# Fitting an antibody to an acidic patch on a cupin protein

A surface that mixes carboxylates with exposed nonpolar groups poses an awkward problem. A binder gains by covering the nonpolar parts, but in doing so it strips water from the nearby charges, which then need new partners. The site considered here, on a cupin domain-containing protein from Actinomycetes, was such a surface, with aspartates and glutamates scattered around two tryptophans on its strands and loops.

Target sequence: MPFSVVHVSDVPASDSEHPASSPYDRRLTGPLGITRFGLYEVDLPAGAATVPHDHRDDHAEDAYVVVRGSGWLVVDGAETALVAGDSAGVTEEPERWFRAGPEGCTLIAICA

Starting antibody Fv: VH: EVQLVQSGAEVKKPGSSVKVSCKASGGTFSESLISWVRQAPGQGLEWMGGILIRSDRTNYAQKFQGRVTITADESTSTAYMELSSLRSEDTAVYYCARRLLQAEEGKESWGQGTLVTVSS VL: NFMLTQPHSVSESPGKTVTISCTRSSGSIRIFFVYWYQQRPGSAPTTVIYRNTERPSGVPDRFSGSIDSSSNSASLTISGLKTEDEADYYCQSYDLSTREYVFGGGTKLTVL

Structure prediction before any mutation:
Amino acid sequence: MPFSVVHVSDVPASDSEHPASSPYDRRLTGPLGITRFGLYEVDLPAGAATVPHDHRDDHAEDAYVVVRGSGWLVVDGAETALVAGDSAGVTEEPERWFRAGPEGCTLIAICA
Amino acid sequence: EVQLVQSGAEVKKPGSSVKVSCKASGGTFSESLISWVRQAPGQGLEWMGGILIRSDRTNYAQKFQGRVTITADESTSTAYMELSSLRSEDTAVYYCARRLLQAEEGKESWGQGTLVTVSS
Amino acid sequence: NFMLTQPHSVSESPGKTVTISCTRSSGSIRIFFVYWYQQRPGSAPTTVIYRNTERPSGVPDRFSGSIDSSSNSASLTISGLKTEDEADYYCQSYDLSTREYVFGGGTKLTVL
């Protein structure tokens, strides 16, 4: 198949036991037939946070795009405010996680 | 209630080392960023380094790189800062400070400070 | 790396308002949160502002923080000054290039 299209509402939230997984993640990679990188929609209610993790074991890098709302990205304890339209990249080593602000936050996460 | 209790004052000779302890109570120790901050008499605050407990990751200010070692023991909820090759200009009050990374309120708790005097 | 520059001292009468500036020499002040600390003589510092503008519980609402992107600075404003506000005040932010936290030089507030 040369391409695929999926609406996020048709992708269930993750229930993975993987240490970096959270109940707010929707893994788009599989439904889209993508094999070379991870693609996730992360839909955080107000005050919710993702699971802290790094990529020292697999050497992956993460990129985040805020598509709705606001929050802060925490990298090795350093907090950065992000709003819709902001993007951030985190290389393999530092610990990273995100907390949604008072109106919640939707992120696209890319992992390669 | 989060509290940090530091070890007592020390008098050291130049060229020796000092190891200051910082025992945390309250909150989840593994969710902490523990920083070490010093203040020489009449001077401002100076960040020395810190440790992310969960990932066991340390970062040191370049000024102290090679002389400072920060460690933690989760079983006792205690962080340590060791400063070697002491000089008279290392005479200062040494503080530990704790930030709980996943708490909604991002304030630090500070230890009471430990005076280290370096004199011959 | 960068510096956070504060005035060495400020003074004002009880009941008045004072503003303490904190200017970042390079990189944007908005990327990493600014914290403000109060230190009374003989005491450990305490947090009076976190994440640019937030007050911890127990800090009076006459303390406020702000960010000005055009001057690349943060400000601590104390209204309704009381004699107990006489202290040293420090700003802090993060230096991504060195992975260090950086304090401003400190400001002595005198309440006359």
């Amino acid at each position: 198949m040369p391409f695929s299209v999926v609406h996020v509402s048709d992708v269930p939230a993750s229930d993975s036991e993987h240490p970096a997984s959270s109940p707010y993640d929707r893994r788009l990679t599989g439904p889209l037939g993508i094999t070379r990188f991870g693609l996730y929609e992360v839909d955080l209610p107000a005050g919710a946070a993702t699971v802290p993790h790094d990529h020292r074991d697999d050497h992956a890098e993460d990129a985040y795009v805020v598509v709705r709302g606001s929050g802060w990205l925490v990298v090795d304890g350093a907090e950065t405010a992000l709003v819709a339209g902001d993007s951030a990249g985190v290389t393999e080593e530092p610990e990273r996680w995100f907390r949604a602000g008072p109106e919640g936050c939707t992120l696209i996460a890319i992992c390669a | 209630e989060v509290q940090l209790v530091q070890s007592g004052a020390e008098v050291k000779k130049p060229g020796s080392s000092v190891k200051v302890s910082c025992k945390a109570s309250g909150g989840t120790f593994s969710e902490s960023l523990i920083s070490w901050v010093r203040q020489a008499p009449g001077q401002g605050l100076e960040w020395m380094g810190g440790i992310l407990i969960r990932s066991d990751r340390t970062n040191y200010a370049q000024k102290f790189q090679g002389r400072v070692t920060i460690t933690a023991d989760e079983s006792t909820s205690t962080a340590y800062m060791e400063l070697s090759s002491l000089r008279s200009e290392d005479t200062a009050v040494y503080y530990c400070a704790r930030r709980l990374l996943q708490a909604e309120e991002g304030k630090e708790s500070w230890g009471q400070g430990t005076l280290v005097t370096v004199s011959s | 790396n960068f510096m956070l520059t504060q005035p060495h001292s400020v003074s004002e009468s009880p009941g008045k308002t004072v503003t303490i500036s904190c200017t970042r020499s390079s990189g944007s002040i908005r990327i990493f949160f600014v914290y403000w600390y109060q230190q009374r003589p003989g005491s450990a510092p305490t947090t009076v502002i976190y994440r640019n503008t937030e007050r911890p519980s127990g800090v009076p609402d006459r303390f406020s923080g702000s960010i000005d992107s055009s001057s690349n600075s943060a400000s601590l404003t104390i209204s309704g000054l009381k004699t107990e506000d006489e202290a040293d005040y420090y700003c802090q932010s993060y230096d991504l290039s060195t992975r260090e936290y950086v304090f401003g030089g400190g400001t002595k507030l005198t309440v006359l």

None of these antibodies was made or assayed, so all structures and outcomes are computed predictions. Residues are numbered sequentially along each chain, not by an antibody convention. Each round mutated the best design so far and was judged against it.

## Round 1: heavy-chain Arg57Val and light-chain Phe32His

Heavy-chain Arg57Val with light-chain Phe32His came out far behind the starting design in the prediction. Arg57, in CDR-H2, had formed salt bridges with target Asp54, Asp76 and Glu93, despite lying near the target's positive Arg56. Phe32, in CDR-L1, had rested against target Ala78.

The variant could not be placed reliably on the target, so its contacts were unknown. Removing a positive charge from among three acids was a plausible cause, although the two mutations were not separated.

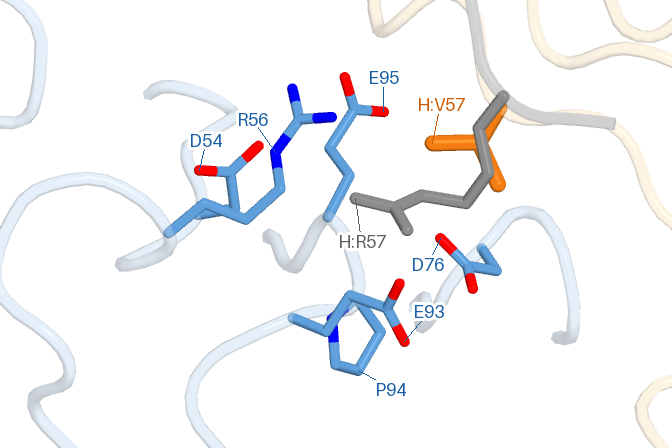
Heavy-chain Arg57Val overlaid on the earlier pose, with the old side chain gray, the new one orange, and target residues including Asp54, Asp76 and Glu93 blue. Throughout, dashed lines are the polar contacts of just the one model drawn; the description keeps to bonds found in a majority of the models.

## Round 2: heavy-chain Gln102Met and light-chain Phe32Gln

Heavy-chain Gln102Met and light-chain Phe32Gln were together predicted to stabilize the complex, and both were carried forward. In CDR-H3, Gln102 had lain against target Pro52 and Trp97. Methionine, whose flexible nonpolar chain suits an aromatic face, kept the Trp97 contact and the hydrogen bond from its own backbone to target Arg99. Light-chain position 32 traded packing against target Ala78 for a hydrogen bond to target Thr80. This round alone could not apportion the credit.

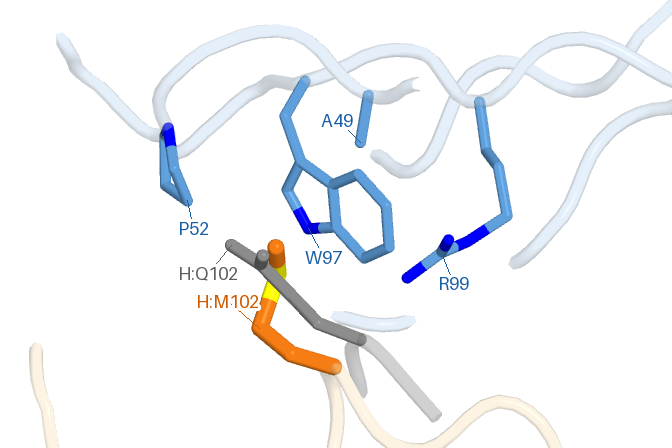
Heavy-chain Gln102Met beside target Pro52, Trp97 and Arg99.

## Round 3: light-chain Gln32Phe

The reversal light-chain Gln32Phe came out behind in the prediction, so glutamine stayed. The ring returned to target Ala78, and the hydrogen bond to target Thr80 disappeared. Salt bridges regained elsewhere, with target Asp54 and Glu93, did not make up the difference. Glutamine was thus preferred in this background, perhaps because an amide better suits a neighboring threonine hydroxyl.

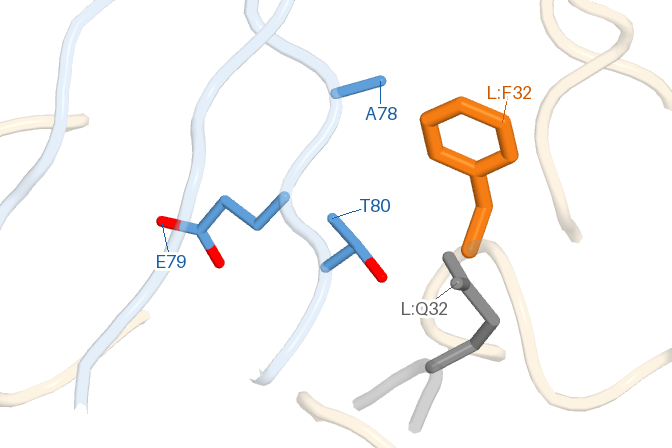
Light-chain Gln32Phe with target Ala78, Glu79 and Thr80.

## Round 4: light-chain Leu96Pro and Tyr101Trp

Two CDR-L3 mutations, light-chain Leu96Pro and Tyr101Trp, were predicted to destabilize the complex and were dropped. Leu96 had only grazed target Thr80, and proline made no lasting contact. Tyr101 had brushed target Gly77 and Ala78, whereas tryptophan settled against Ala78. The heavy chain also gained interactions, so the contacts did not explain the loss. Proline's rigidity or tryptophan's bulk may have strained the loop.

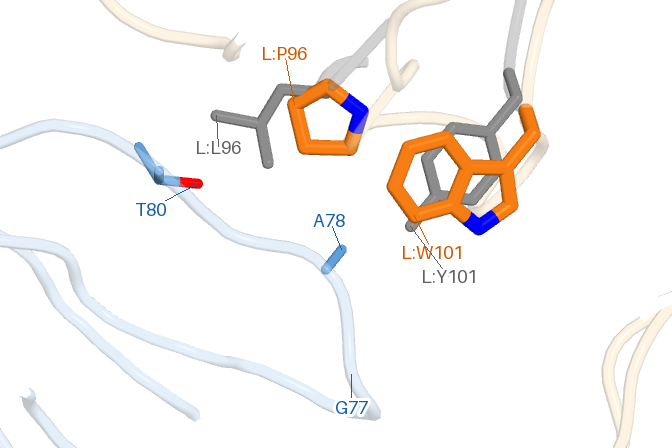
Light-chain Tyr101Trp and Leu96Pro near target Gly77, Ala78 and Thr80.

## Round 5: light-chain Arg51Lys

Light-chain Arg51Lys put the design far behind in the prediction. This CDR-L2 arginine had lain against target Trp72 while forming a salt bridge with target Glu79. With lysine, no trustworthy binding arrangement emerged. Since the charge was unchanged, the site probably depended on arginine's flat guanidinium group, which can cover a ring and donate several hydrogen bonds at once.

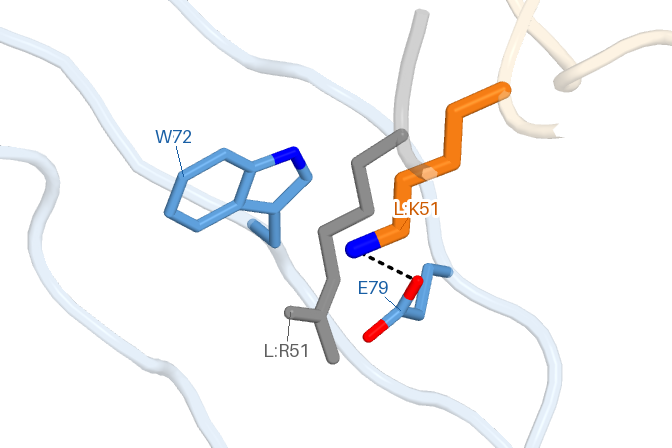
Light-chain Arg51Lys with target Trp72 and Glu79.

## Round 6: light-chain Ile31Leu

Light-chain Ile31Leu, in CDR-L1, came out ahead in the prediction and was kept. Both residues made the same backbone-to-backbone hydrogen bond with target Ala81, and the one new contact lay elsewhere, between heavy-chain Leu101 and target Gly77. The local contacts therefore offered no explanation. Moving the side-chain branch away from the backbone might have eased the loop's fit against the target strand.

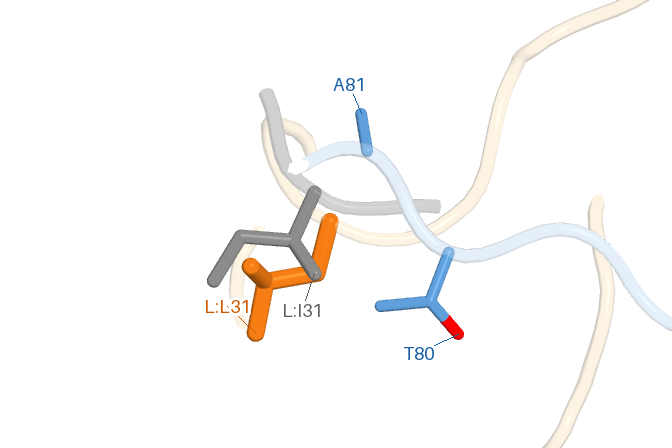
Light-chain Ile31Leu alongside target Thr80 and Ala81.

## Round 7: light-chain Arg30Ile

The prediction was essentially unchanged by light-chain Arg30Ile, which was not adopted. Arginine had formed a salt bridge from CDR-L1 to target Asp86, while isoleucine merely skimmed target Ala81. That bridge may have been worth little, as is common when water competes for the charges, or new heavy-chain packing against target Pro52 and Pro94 may have offset its loss.

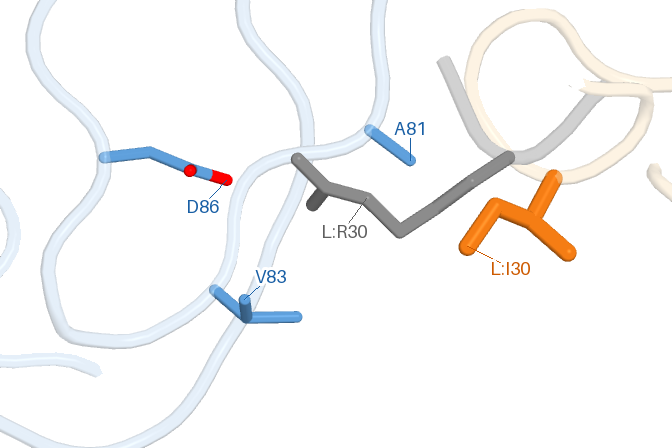
Light-chain Arg30Ile near target Ala81, Val83 and Asp86.

## Round 8: heavy-chain Leu101Val and light-chain Leu31Ile

Heavy-chain Leu101Val with light-chain Leu31Ile came out about level in the prediction, and both leucines stayed. In CDR-H3, the shorter valine only glanced off target Gly77 and Trp97, where leucine had packed against Gly77. Light-chain Ile31 retained the backbone bond to target Ala81.

Undoing round 6 might have been expected to cost something. Accompanying changes, including a new hydrogen bond from heavy-chain Arg99 to the target's Gly77 backbone, may have compensated.

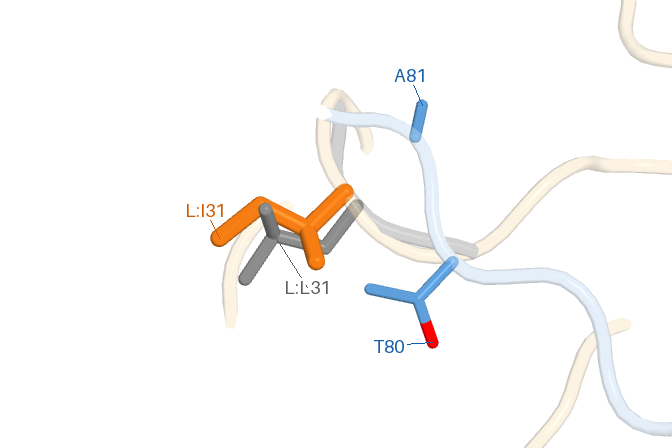
Light-chain Leu31Ile next to target Thr80 and Ala81.

## Round 9: heavy-chain Ser55Arg and Lys107Gly

Heavy-chain Ser55Arg and Lys107Gly were predicted to stabilize the complex, and both joined the best design so far. Ser55, in CDR-H2, had had no regular partner. Arginine reached target Asp54 to form a salt bridge and lay along target Glu95, although it also approached target Arg56. Heavy-chain Leu52 and Met102 gained packing against target Gly77 and Pro52, respectively.

Position 107, in CDR-H3, held no stable contact before or after. The new charge pairing was the more visible explanation, but an indirect effect of glycine on the loop could not be excluded.

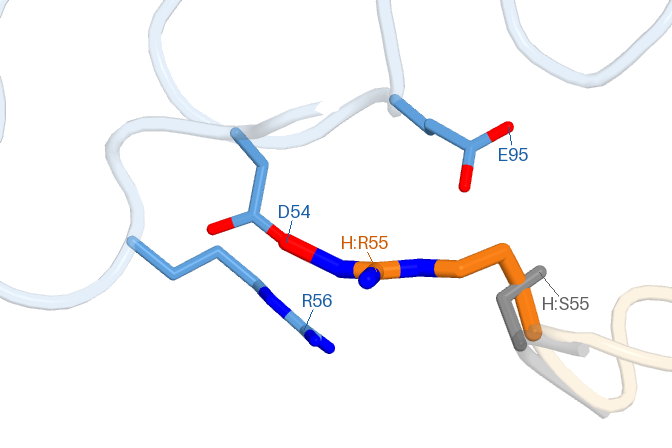
Heavy-chain Ser55Arg among target Asp54, Arg56 and Glu95.

## Round 10: heavy-chain Arg57Asp

With heavy-chain Arg57Asp, the design fell behind in the prediction. Arginine had packed against target Asp76 and paired with its charge, whereas aspartate set one carboxylate near another. Exchanging attraction for repulsion was the likely cost, consistent with round 1, and arginine was retained.

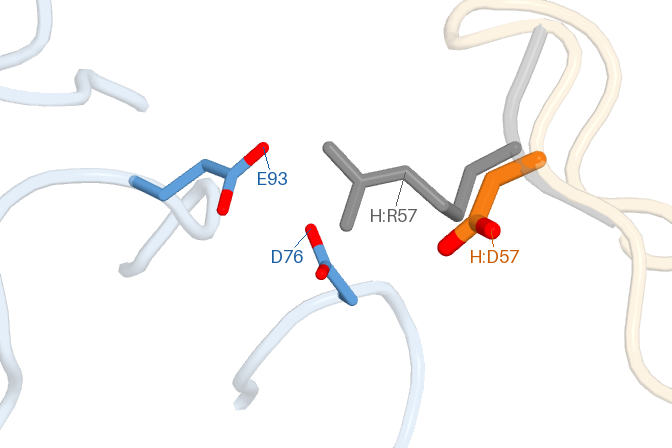
Heavy-chain Arg57Asp with target Asp76 and Glu93.

## Round 11: heavy-chain Leu101Phe and light-chain Tyr94His

Heavy-chain Leu101Phe plus light-chain Tyr94His was predicted to destabilize the complex greatly. Phenylalanine met target Pro52 and Trp97 instead of Gly77, which also lost its contact with heavy-chain Leu52. In CDR-L3, histidine replaced tyrosine's packing against target Ala78 with a hydrogen bond to the target's Glu79 backbone. Losing the close fit over these small target residues may have outweighed the new contacts, though neither mutation could be blamed alone.

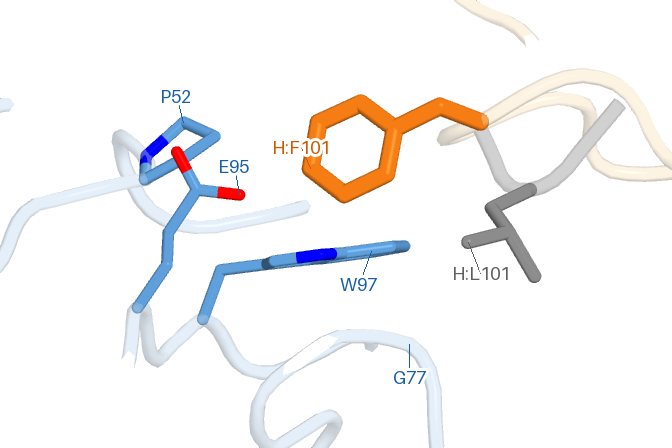
Heavy-chain Leu101Phe amid target Pro52, Gly77, Glu95 and Trp97.

## Round 12: heavy-chain Arg57Gly and light-chain Arg51Leu

Combining heavy-chain Arg57Gly with light-chain Arg51Leu left the design far behind in the prediction. These arginines had paired with target Asp76 and Glu79, respectively, and the light-chain one had also covered target Trp72. No dependable model of the new complex was obtained. Both positions had already proved sensitive to single mutations, so each loss probably contributed.

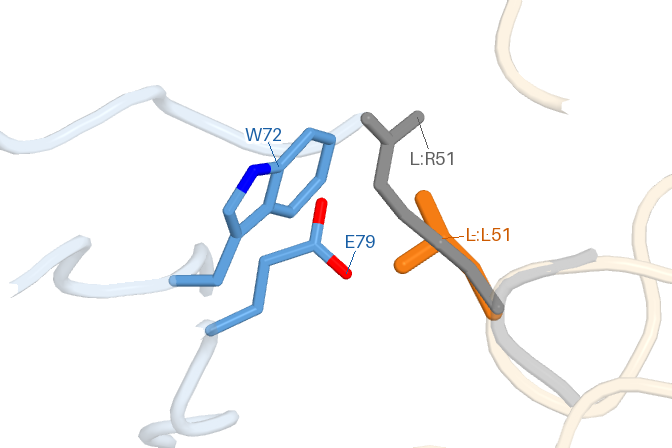
Light-chain Arg51Leu superimposed on the earlier pose, with target Trp72 and Glu79.

## Round 13: heavy-chain Arg54Pro and Arg55Tyr

A large destabilization was predicted for heavy-chain Arg54Pro with Arg55Tyr. The arginines' salt bridges to target Glu95 and Asp54 vanished. Proline found no consistent partner, while tyrosine lay against target Asp76 and Glu95 and hydrogen-bonded to the latter. Packing at target Gly77 was also lost, as was the bond from light-chain Tyr35 to target Glu79. A neutral hydroxyl was probably a poor substitute for two charges, and proline may also have distorted CDR-H2.

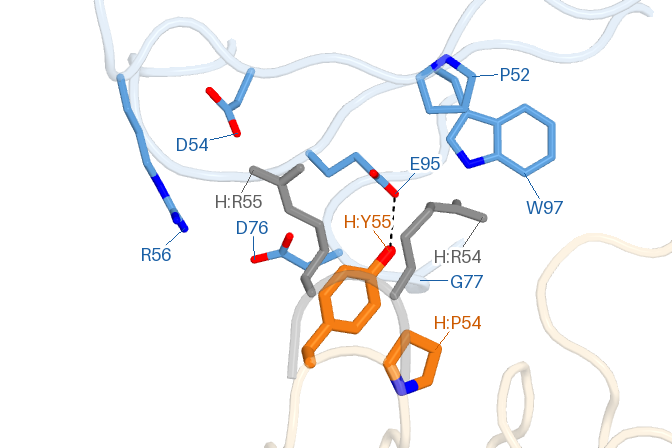
Heavy-chain Arg54Pro and Arg55Tyr with target residues including Asp54, Asp76 and Glu95.

## Round 14: light-chain Leu31Ile and Tyr35Arg

Light-chain Leu31Ile and Tyr35Arg came out far behind in the prediction. Position 31 touched target Thr80 and bonded to the target's Ala81 backbone with either side chain. Tyr35, in CDR-L1, had hydrogen-bonded to target Glu79, but arginine failed to engage the target despite its complementary charge. Because isoleucine had been tolerated in round 8, Tyr35Arg was the likelier main cause.

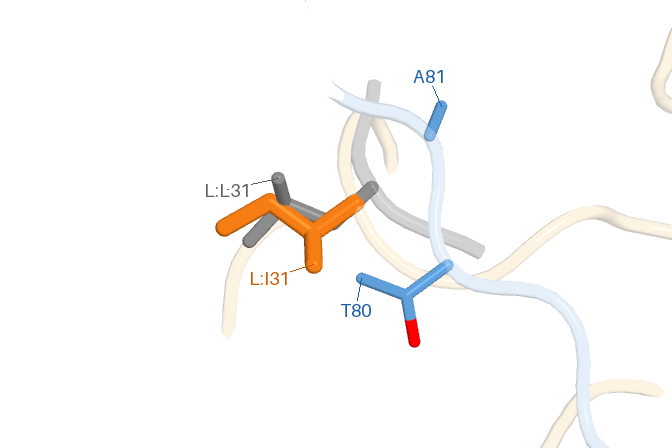
Light-chain Leu31Ile beside target Thr80 and Ala81.

## Round 15: heavy-chain Arg57Asn and light-chain Phe33Trp

Heavy-chain Arg57Asn and light-chain Phe33Trp were predicted to destabilize the complex severely. Asparagine scarcely reached target Asp76, and the salt bridge was gone. In CDR-L1, tryptophan preserved phenylalanine's packing against target Trp72, Glu79 and Ala81 and added a hydrogen bond to Glu79, but light-chain Tyr35 lost its own bond to that acid. The missing arginine fitted earlier losses, although the larger ring may have added to the cost.

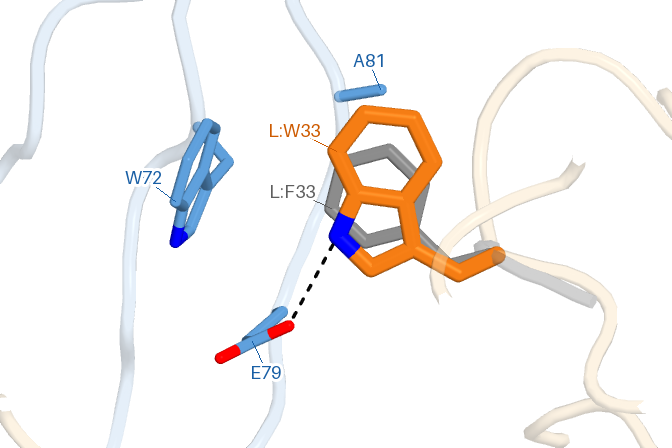
Light-chain Phe33Trp against target Trp72, Glu79 and Ala81.

## The resulting design

The best design overall was that of round 9, which came out far ahead of the start in the prediction and had a confidently modelled interface. It carried heavy-chain Ser55Arg, Gln102Met and Lys107Gly, with light-chain Ile31Leu and Phe32Gln.

Final sequence: VH: EVQLVQSGAEVKKPGSSVKVSCKASGGTFSESLISWVRQAPGQGLEWMGGILIRRDRTNYAQKFQGRVTITADESTSTAYMELSSLRSEDTAVYYCARRLLMAEEGGESWGQGTLVTVSS VL: NFMLTQPHSVSESPGKTVTISCTRSSGSIRLQFVYWYQQRPGSAPTTVIYRNTERPSGVPDRFSGSIDSSSNSASLTISGLKTEDEADYYCQSYDLSTREYVFGGGTKLTVL

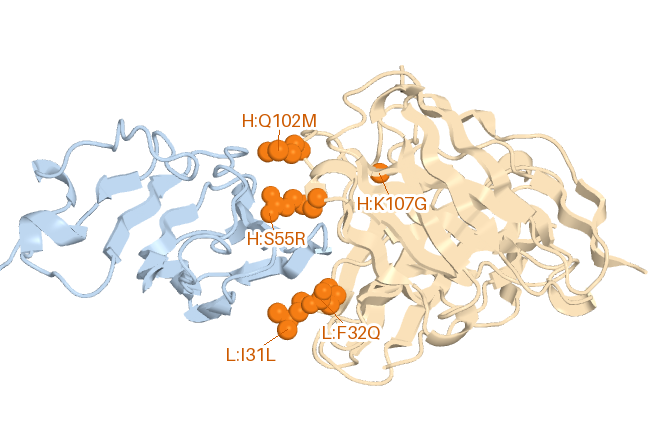
The final complex, with the target pale blue, the antibody pale orange and side chains that differ from the start as orange spheres.

## What this target wants from a binder

The predictions favored arginines at heavy-chain positions 54, 55 and 57, facing target Glu95, Asp54 and Asp76, respectively. They also favored a precise light-chain fit around target Trp72 and Glu79, with Arg51 supplying charge and a flat surface, Phe33 a ring, and Tyr35 a hydrogen bond.

Nonpolar contacts completed the preferred interface: heavy-chain Leu52 and Leu101 at target Gly77, light-chain Tyr94 at target Ala78, and heavy-chain Met102 at target Pro52 and Trp97. Single mutations supported light-chain Leu31 and Gln32, although the glutamine's bond to target Thr80 came and went and was absent from the final model.

The predictions disfavored replacing heavy-chain Arg57 or light-chain Arg51, even with lysine in the latter case. Prolines and larger rings in the binding loops also fared poorly, though they were only tried alongside other mutations. Light-chain Arg30 proved replaceable, and an arginine at light-chain position 35 found no partner, so positive charge appeared to be favored only where its shape and placement suited the acid it faced.